# Fitting a helical minibinder to ribosomal protein uS15c

The surface this binder covered on small ribosomal subunit protein uS15c, from Cycas taitungensis, was almost entirely helical. It offered leucines, isoleucines, a tryptophan and a tyrosine, interspersed with charged and polar side chains. All structures and binding effects described here came from computational prediction, not from measurement.

Target sequence: MPKNSPIRSSLILKERRRSVESQIYHLTDRILRLTHHLELHRRDYSSQRGLWQILGKRKRLLVYLSKRNRPRYEDLIGQLSIRGLKIR

Starting 63-residue minibinder: SLSELAERLFDAQQRLPEALQGYLQARGGGSPESRRLRREYREAKREYRRQVRRFAAAAEAAQ

In silico complex, binder last:
Amino acid sequence: MPKNSPIRSSLILKERRRSVESQIYHLTDRILRLTHHLELHRRDYSSQRGLWQILGKRKRLLVYLSKRNRPRYEDLIGQLSIRGLKIR
Amino acid sequence: SLSELAERLFDAQQRLPEALQGYLQARGGGSPESRRLRREYREAKREYRRQVRRFAAAAEAAQ
């Protein structure tokens, strides 16, 4: 069962699942998993590179969103911040 | 403002895995550089938790 299962919040009702917001949510989940993984597996260099790459990708998508639609960007940042509270 | 706190929290969340990578790339010896990178990672974790608390308090006050 995927974490953060209450997908009835704002994401599905307002936008397609493959929107910029959805991509950023998925990247955030992978970032959290890779960060925890790397705390236990310090010499997994391919995972280190993967983490660095998806951090860059998420940042570029966030910059893109902030330039195209500032209110959506601010809403997303708030939702990501609340998500971080629930996870840890 | 709430949006400013959210951006600070997001910046801290972005910096945390970057600091982790620096710490992991250190050779793990007792060198001053290695200890400094470990300290920076611990500080990034502490800052992230601080920003989480600040944002949570502000978000609840707004509800």
């Amino acid at each position: 069962m995927p974490k953060n299962s209450p997908i009835r919040s704002s994401l599905i009702l307002k936008e397609r699942r493959r929107s910029v917001e959805s991509q950023i949510y998925h990247l955030t989940d992978r970032i959290l998993r890779l960060t925890h993984h790397l705390e236990l597996h310090r010499r997994d260099y391919s995972s280190q590179r993967g983490l660095w790459q998806i951090l860059g990708k998420r940042k570029r998508l966030l910059v893109y969103l902030s330039k195209r639609n500032r209110p959506r960007y601010e809403d997303l940042i708030g939702q990501l911040s609340i998500r971080g509270l629930k996870i840890r | 403002s709430l949006s400013e706190l959210a951006e600070r929290l997001f910046d801290a969340q972005q910096r945390l895995p970057e600091a982790l990578q620096g710490y992991l790339q250190a050779r793990g010896g007792g060198s001053p550089e290695s200890r400094r990178l470990r300290r920076e990672y611990r500080e990034a974790k502490r800052e992230y938790r601080r920003q989480v608390r600040r944002f949570a308090a502000a978000a609840e006050a707004a509800q």

Each step made one or two replacements in the template, meaning the best design up to that point, and was judged against it.

## The binder's ends and the target's C-terminal region

The first step was Phe55Val, in binder helix 2, and its predicted affinity seemed about the same as that of the starting design. Neither version could be placed on the target reliably, so the comparison said little about this side chain. The template kept Phe55.

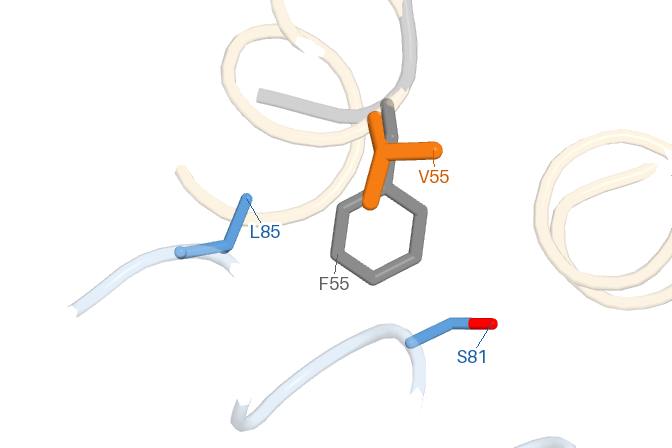
Phe55Val near target Ser81 and Leu85, with the old binder laid onto the new pose, the old side chain gray, the new one orange and target residues blue. These views use one predicted model apiece and draw its polar contacts as dashes; some don't hold up in repeat predictions, and the text doesn't count them.

Introduced into helix 1, Glu7Gln was a large improvement for predicted binding. The binder now took up a well-defined position, with Gln7 hydrogen bonding to target Tyr73. Glutamine has nearly the shape of glutamate, but it is neutral and can donate hydrogen bonds, so losing a charge poorly suited to this site may have been what mattered. This variant became the template.

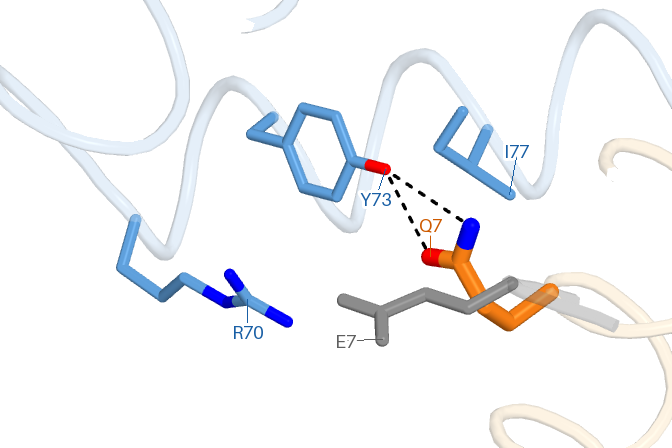
Glu7Gln with target Arg70, Tyr73 and Ile77.

In the computational screen, Leu9Ile was predicted to weaken binding greatly. Leu9, in helix 1, had rested against target Ser81, and with isoleucine the complex no longer had a dependable arrangement. Isoleucine branches right next to the backbone, which may have spoiled the local fit or the helix itself despite the unchanged size. Leu9 stayed.

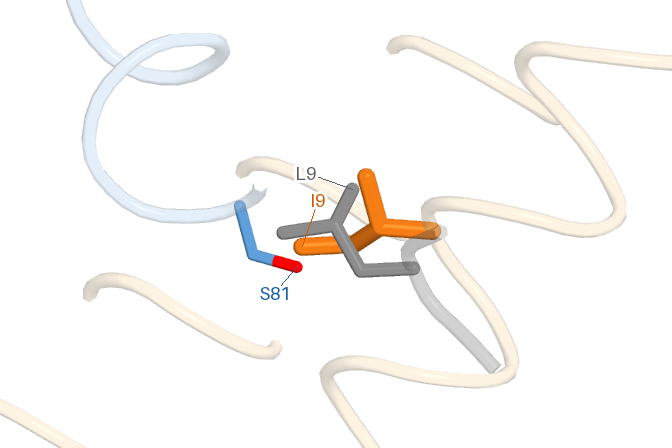
Leu9Ile beside target Ser81.

Phe10Met with Ser34Gly, set against the template, came out better in predicted binding. In helix 1, Phe10 had packed against target Arg58, Leu62, Ile77 and Leu80, and methionine retained Ile77 and Leu80. Binder Ala6 and Gln7 also settled against Ile77, while the Ala6 backbone lost its hydrogen bond to target Ser81.

Position 34, in helix 2, made no lasting target contact before or after. Flexible methionine may have let helix 1 seat better, but an indirect effect of the glycine could not be excluded. Both replacements were carried forward.

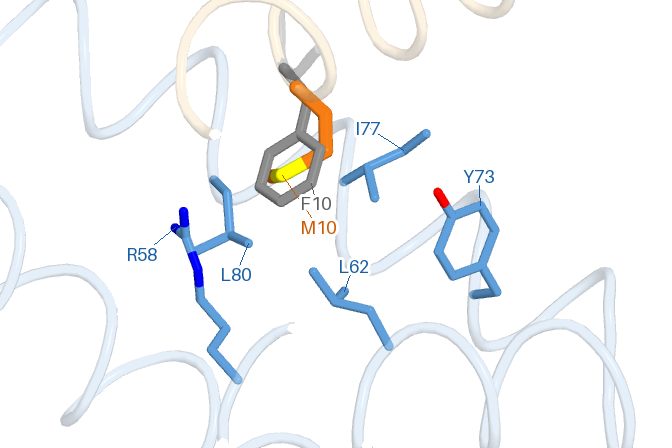
Phe10Met among target Arg58, Leu62, Tyr73, Ile77 and Leu80.

## Around the target stretch from Thr35 to Trp52

With Leu20Arg and Phe55Met swapped in, the design ended up a far weaker binder in the model. Leu20, in helix 1, had lain against target Thr35, and Phe55 against target Ser81, Ile82 and Leu85. The variant could not be positioned with any certainty. A long, charged arginine at a packing site was a plausible cause, although the two effects could not be separated. Neither replacement was kept.

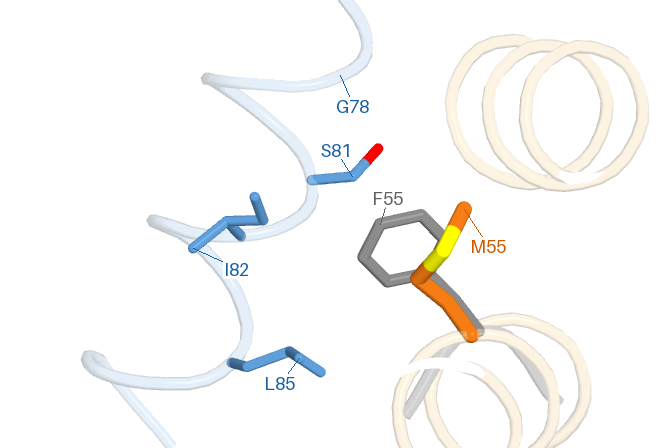
Phe55Met near target Gly78, Ser81, Ile82 and Leu85, with the variant laid onto the earlier design's pose.

The Leu24Thr variant's computed affinity appeared far lower than the template's. Leu24, in helix 1, had touched target Leu38, Arg42 and Gln48. Threonine gave up Leu38, kept the others and added a hydrogen bond to Gln48. Binder Gln21 also lost its packing with target Leu51, and binder Glu18 its salt bridge to target Lys59. The new hydrogen bond apparently did not make up for a poorer fit, and Leu24 remained.

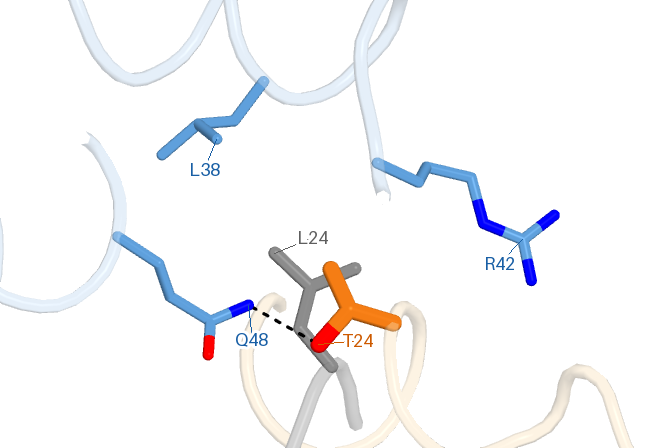
Leu24Thr with target Leu38, Arg42 and Gln48.

Placed in helix 1, Gln21Leu was an improvement for modelled binding. Glutamine had hydrogen bonded to the backbone of target Gln48 while leaning on Leu51 and Trp52. Leucine exchanged that bond for packing against Gln48 and kept the other neighbors, whose hydrophobic surfaces probably suited it better. The salt bridge from binder Glu18 to target Lys59 disappeared here too, suggesting it was dispensable. Leu21 joined the template.

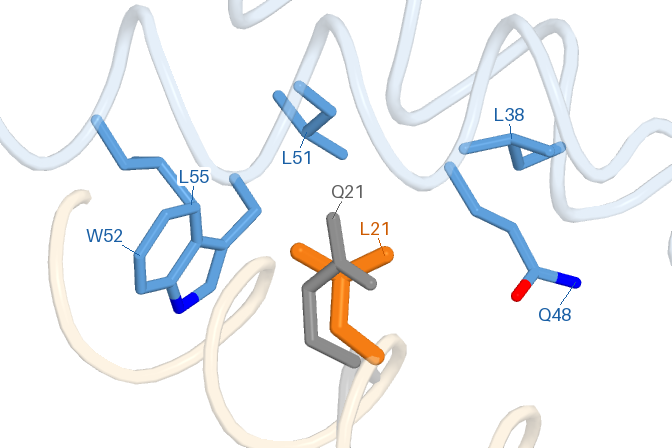
Gln21Leu among target Leu38, Gln48, Leu51, Trp52 and Leu55.

Lys45Arg, in helix 2, was predicted to leave binding essentially unchanged. Lysine had formed a salt bridge with target Glu39, whereas arginine only grazed that residue. Either the bridge contributed little or a nearby positive charge was enough. The template kept lysine.

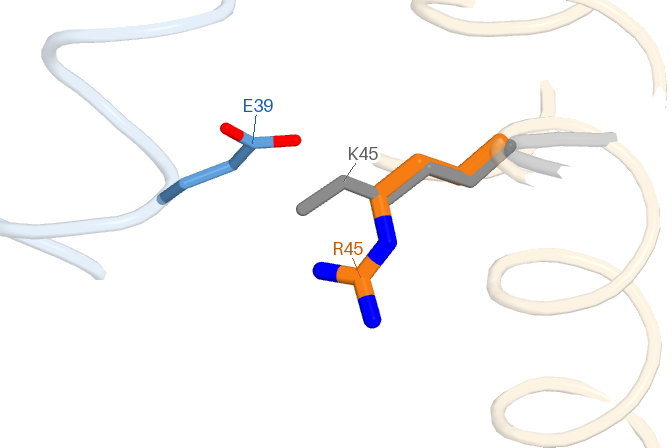
Lys45Arg beside target Glu39.

For Leu21Val with Phe55Asn, the computed comparison with the template was roughly a tie. Valine still met target Leu51 and Trp52 but lost Gln48. Asparagine merely brushed target Ser81 and Leu85, giving up the aromatic ring's packing. Elsewhere, binder Leu16, Glu18 and Tyr23 gained packing against target Thr35, Trp52 and Arg42, respectively, which may have compensated. The pair was not adopted, but it suggested that Phe55 was not essential.

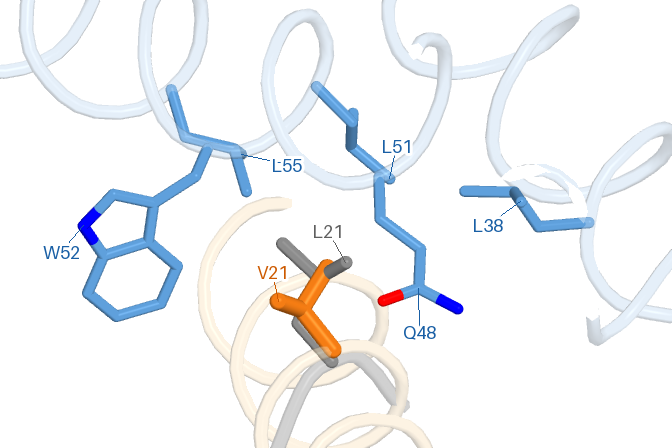
Leu21Val among target Leu38, Gln48, Leu51, Trp52 and Leu55.

Swapping in Leu24Ala gave a design expected to bind much like the template. Alanine held on to target Arg42 alone, while binder Leu20 picked up target Leu38 and Glu39, and binder Tyr23 went from hydrogen bonding with Arg42 to packing against it. Lost bulk therefore could not by itself explain the earlier threonine result, for which polarity or branching near the backbone seemed likelier causes. The template had also gained Leu21 between those steps. It kept Leu24.

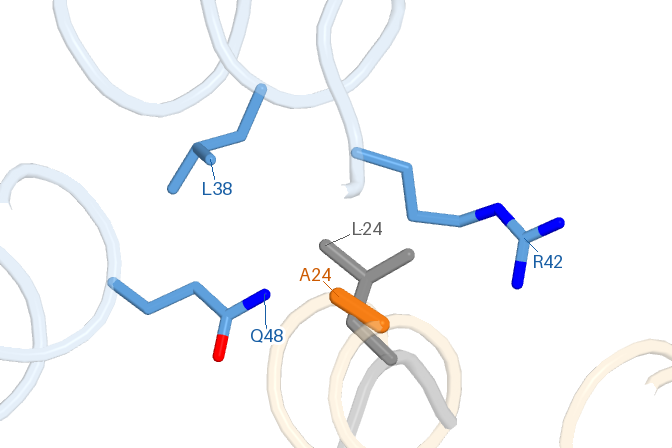
Leu24Ala with target Leu38, Arg42 and Gln48.

## Beside target Ile77 and Leu85

The variant carrying Ala6Leu and Ala56Leu seemed to have lower affinity than the template in the prediction. In helix 1, Leu6 added target Gly78 to the existing Ile77 contact. In helix 2, Leu56 stayed on target Leu85, joined by binder Val52. However, binder Gln7 lost its packing with target Tyr73 and Ile77, and binder Phe55 left target Ser81. One or both leucines may have wedged their neighbors away, and the alanines were retained.

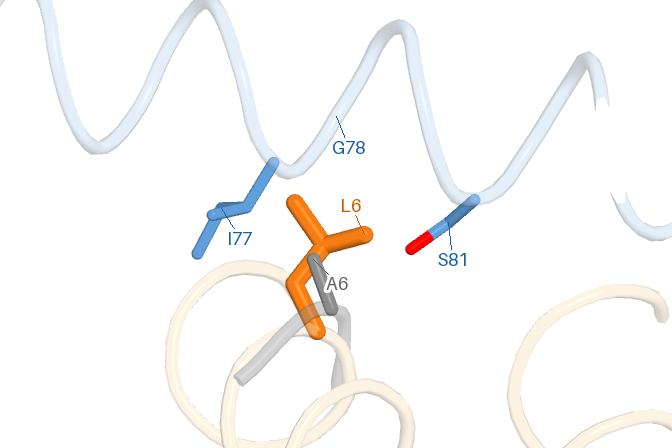
Ala6Leu with target Ile77, Gly78 and Ser81.

Introduced into helix 2, Val52Lys was a neutral change for predicted binding. Valine had scarcely reached target Leu85, whereas lysine lay against it and hydrogen bonded to the backbone of target Gly84. Binder Met10 meanwhile lost target Ile77, perhaps offsetting the local gain. The template did not change.

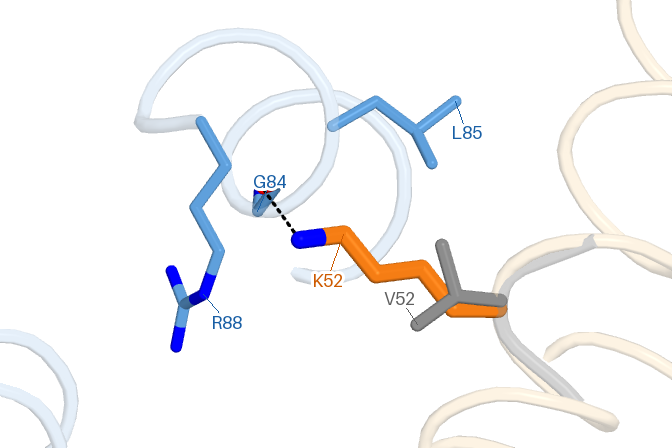
Val52Lys with target Gly84, Leu85 and Arg88.

## The center around target Arg58, and its flanks

The screen predicted that Glu18Gln would leave binding about where it was. Glu18, in helix 1, had only skimmed target Leu55 and Lys59, and glutamine skimmed just Leu55, while binder Leu20 gained contact with target Glu39. The negative charge seemed to be doing little in this template, which stayed as it was.

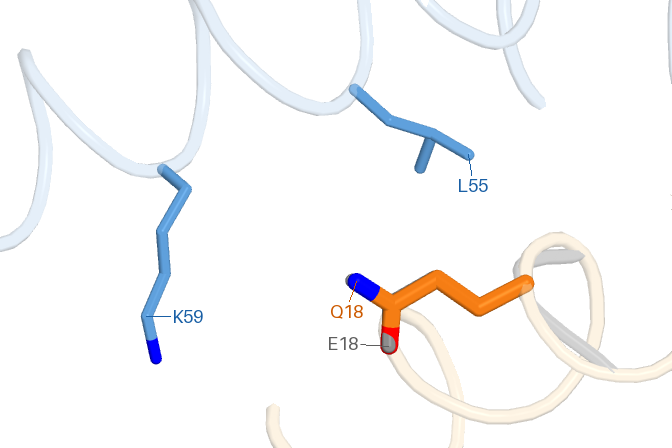
Glu18Gln near target Leu55 and Lys59.

Gln14Asp, compared with the template, came out worse in computed binding. Gln14, in helix 1, had hydrogen bonded to target Arg58 and to the backbone of target Leu55. Aspartate formed a salt bridge with Arg58 but lost Leu55, while binder Gln25 gained packing against target Trp52. The shorter, charged side chain probably could not serve the Leu55 side of the site, and it was rejected.

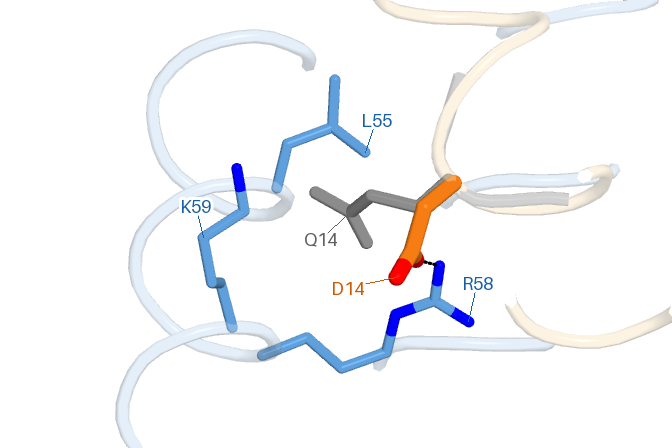
Gln14Asp with target Leu55, Arg58 and Lys59.

With Gln14Leu and Glu18Ile swapped in, the binder ended up weaker by prediction. Leu14 lost glutamine's hydrogen bonds and hardly reached target Arg58 and Leu62, and Ile18 made only glancing contact with target Trp52 and Leu55. Binder Gln7 lost its packing with target Tyr73 and Ile77, although binder Ala6, Leu20 and Gln25 gained contacts. Neither hydrophobic side chain appeared to find a snug site, and the pair was dropped.

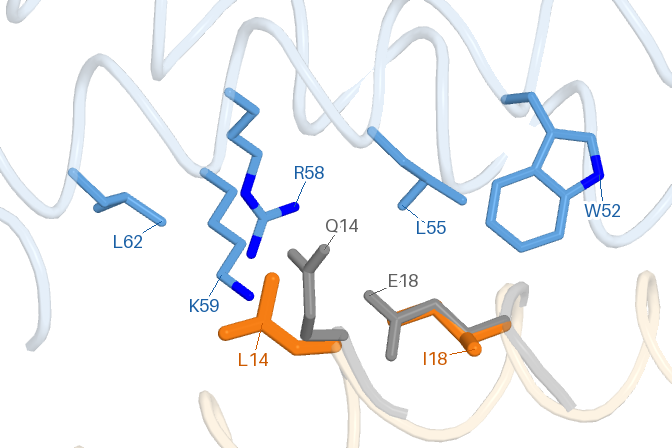
Gln14Leu and Glu18Ile with target Trp52, Leu55, Arg58, Lys59 and Leu62.

The modelled affinity of Leu20His with Phe55Tyr looked far lower than the template's. Histidine only brushed target Thr35 and Glu39, and tyrosine kept target Ser81 but lost Ile82 and Leu85. Binder Gln13 also let go of target Leu32 and Arg58, and binder Gln7 of target Ile77. Both variants lacking Leu20 had now fared very badly, which pointed toward that leucine, but both had also altered position 55. Neither replacement was retained.

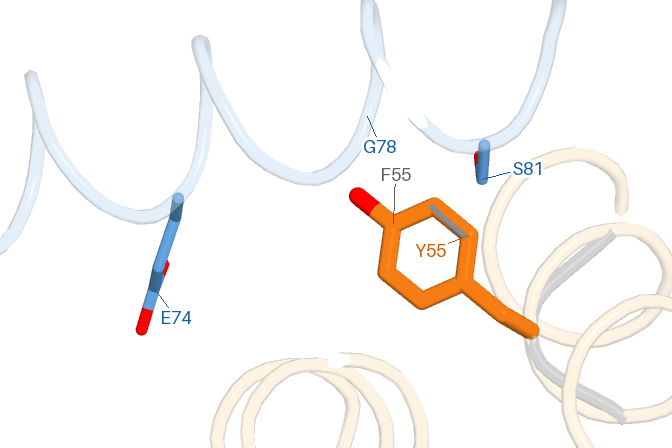
Phe55Tyr near target Glu74, Gly78 and Ser81, with the old binder laid onto the new pose.

Put into this binder, Val52Asp was neutral for expected binding. Valine's faint contact with target Leu85 gave way to a salt bridge with target Lys86, while binder Phe55 slipped off Leu85. Position 52 had accepted either charge without a clear benefit, as is common at the rim of an interface. Valine stayed.

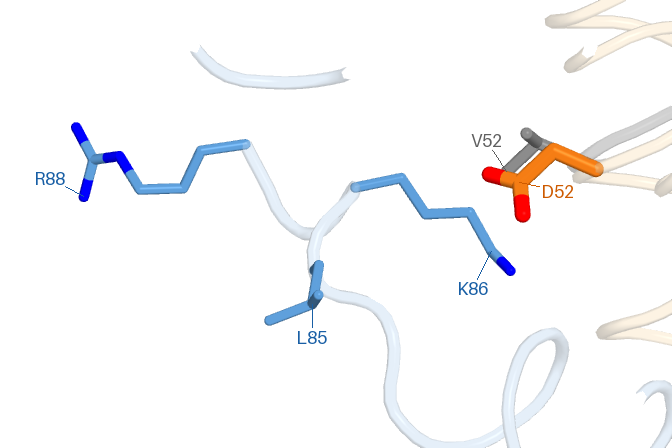
Val52Asp with target Leu85, Lys86 and Arg88.

Gln13Tyr with Glu18Asp was predicted to weaken binding sharply. Gln13, in helix 1, had rested on target Leu32 and hydrogen bonded to Arg58. Tyrosine packed against target Thr28, Leu32 and Arg58 without that bond, and Asp18 remained at the fringe of target Leu55.

Binder Tyr23 gained packing with target Arg42, but binder Ala6 and Gln7 lost packing with target Ile77 and Tyr73, respectively, and binder Gln14 lost its bond to the Leu55 backbone. The bulky ring may have displaced helix 1, though aspartate, a poor helix former, could have contributed. Both were discarded.

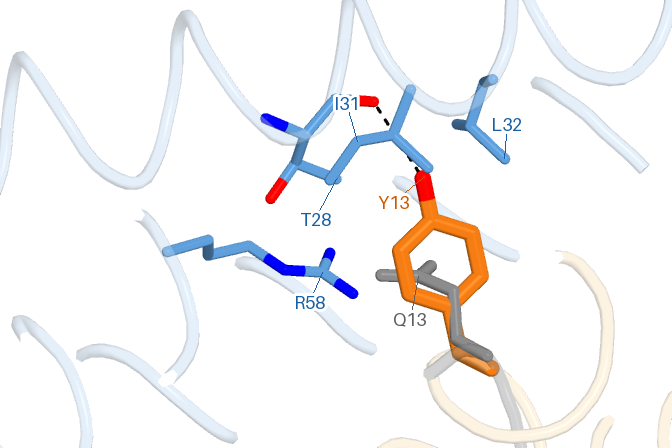
Gln13Tyr among target Thr28, Ile31, Leu32 and Arg58.

Gln14His, weighed against the template, was about equivalent in predicted binding. Histidine replaced glutamine's hydrogen bonds with packing against target Leu55 and Lys59, while binder Leu20 gained target Glu39 and binder Met10 lost target Ile77. Those hydrogen bonds thus seemed replaceable, perhaps provided the side chain still engaged Leu55, as neither aspartate nor leucine had. Gln14 was kept.

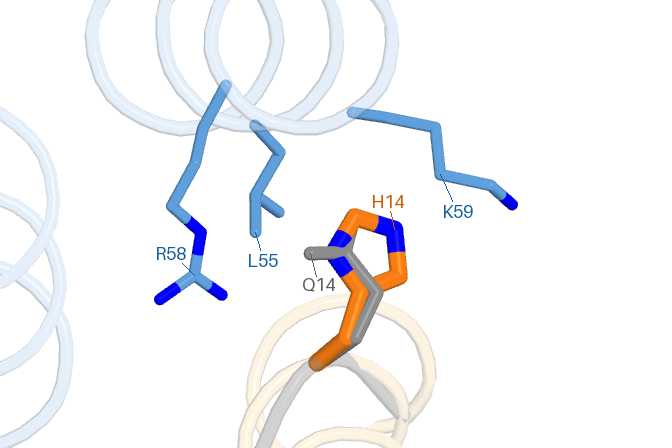
Gln14His with target Leu55, Arg58 and Lys59.

## The interface as a whole

The best design carried Glu7Gln, Phe10Met, Gln21Leu and Ser34Gly. It was predicted to bind far better than the start, with a confidently modelled interface.

Final sequence: SLSELAQRLMDAQQRLPEALLGYLQARGGGSPEGRRLRREYREAKREYRRQVRRFAAAAEAAQ

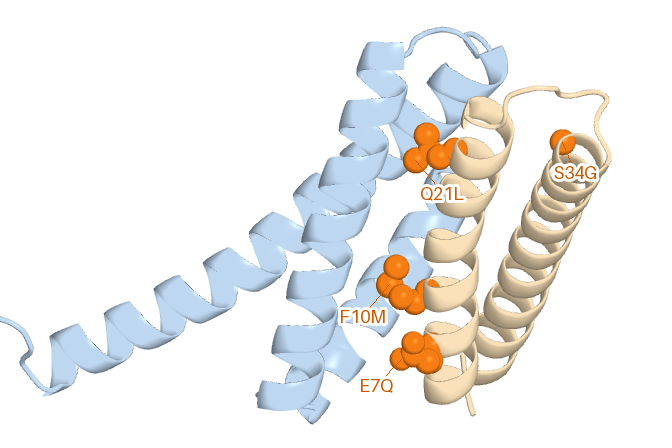
The whole final complex, with the target pale blue, the binder pale orange and the side chains that differ from the start as orange spheres.

The predictions favored an interface carried mainly by binder helix 1. The clearest preferences were neutral glutamine at position 7, facing target Tyr73, and a hydrophobic residue such as leucine at 21, against target Leu51 and Trp52. Position 9 favored leucine over isoleucine, and position 14 favored glutamine or histidine reaching target Leu55. Paired replacements gave less direct support to small Ala6, flexible Met10, hydrogen-bonding Gln13 and nonpolar Leu20.

Binder Pro17 sat among target Ile31, Thr35, Leu51 and Leu55, and binder Tyr23 and Tyr41 hydrogen bonded to target Arg42 and Glu39, respectively, but none of these was varied. Helix 2 also covered target Leu85 with Phe55 and Ala56, while its positions 45 and 52 tolerated the replacements tried.

The predictions argued against negative charge at binder positions 7 and 14, isoleucine at 9 and threonine at 24. More tentatively, they disfavored added bulk at 6, 13 or 56 and polar or charged residues at 20. Overall, they favored side chains that kept helix 1 seated along its length over those that added a local hydrogen bond or salt bridge at the expense of that fit.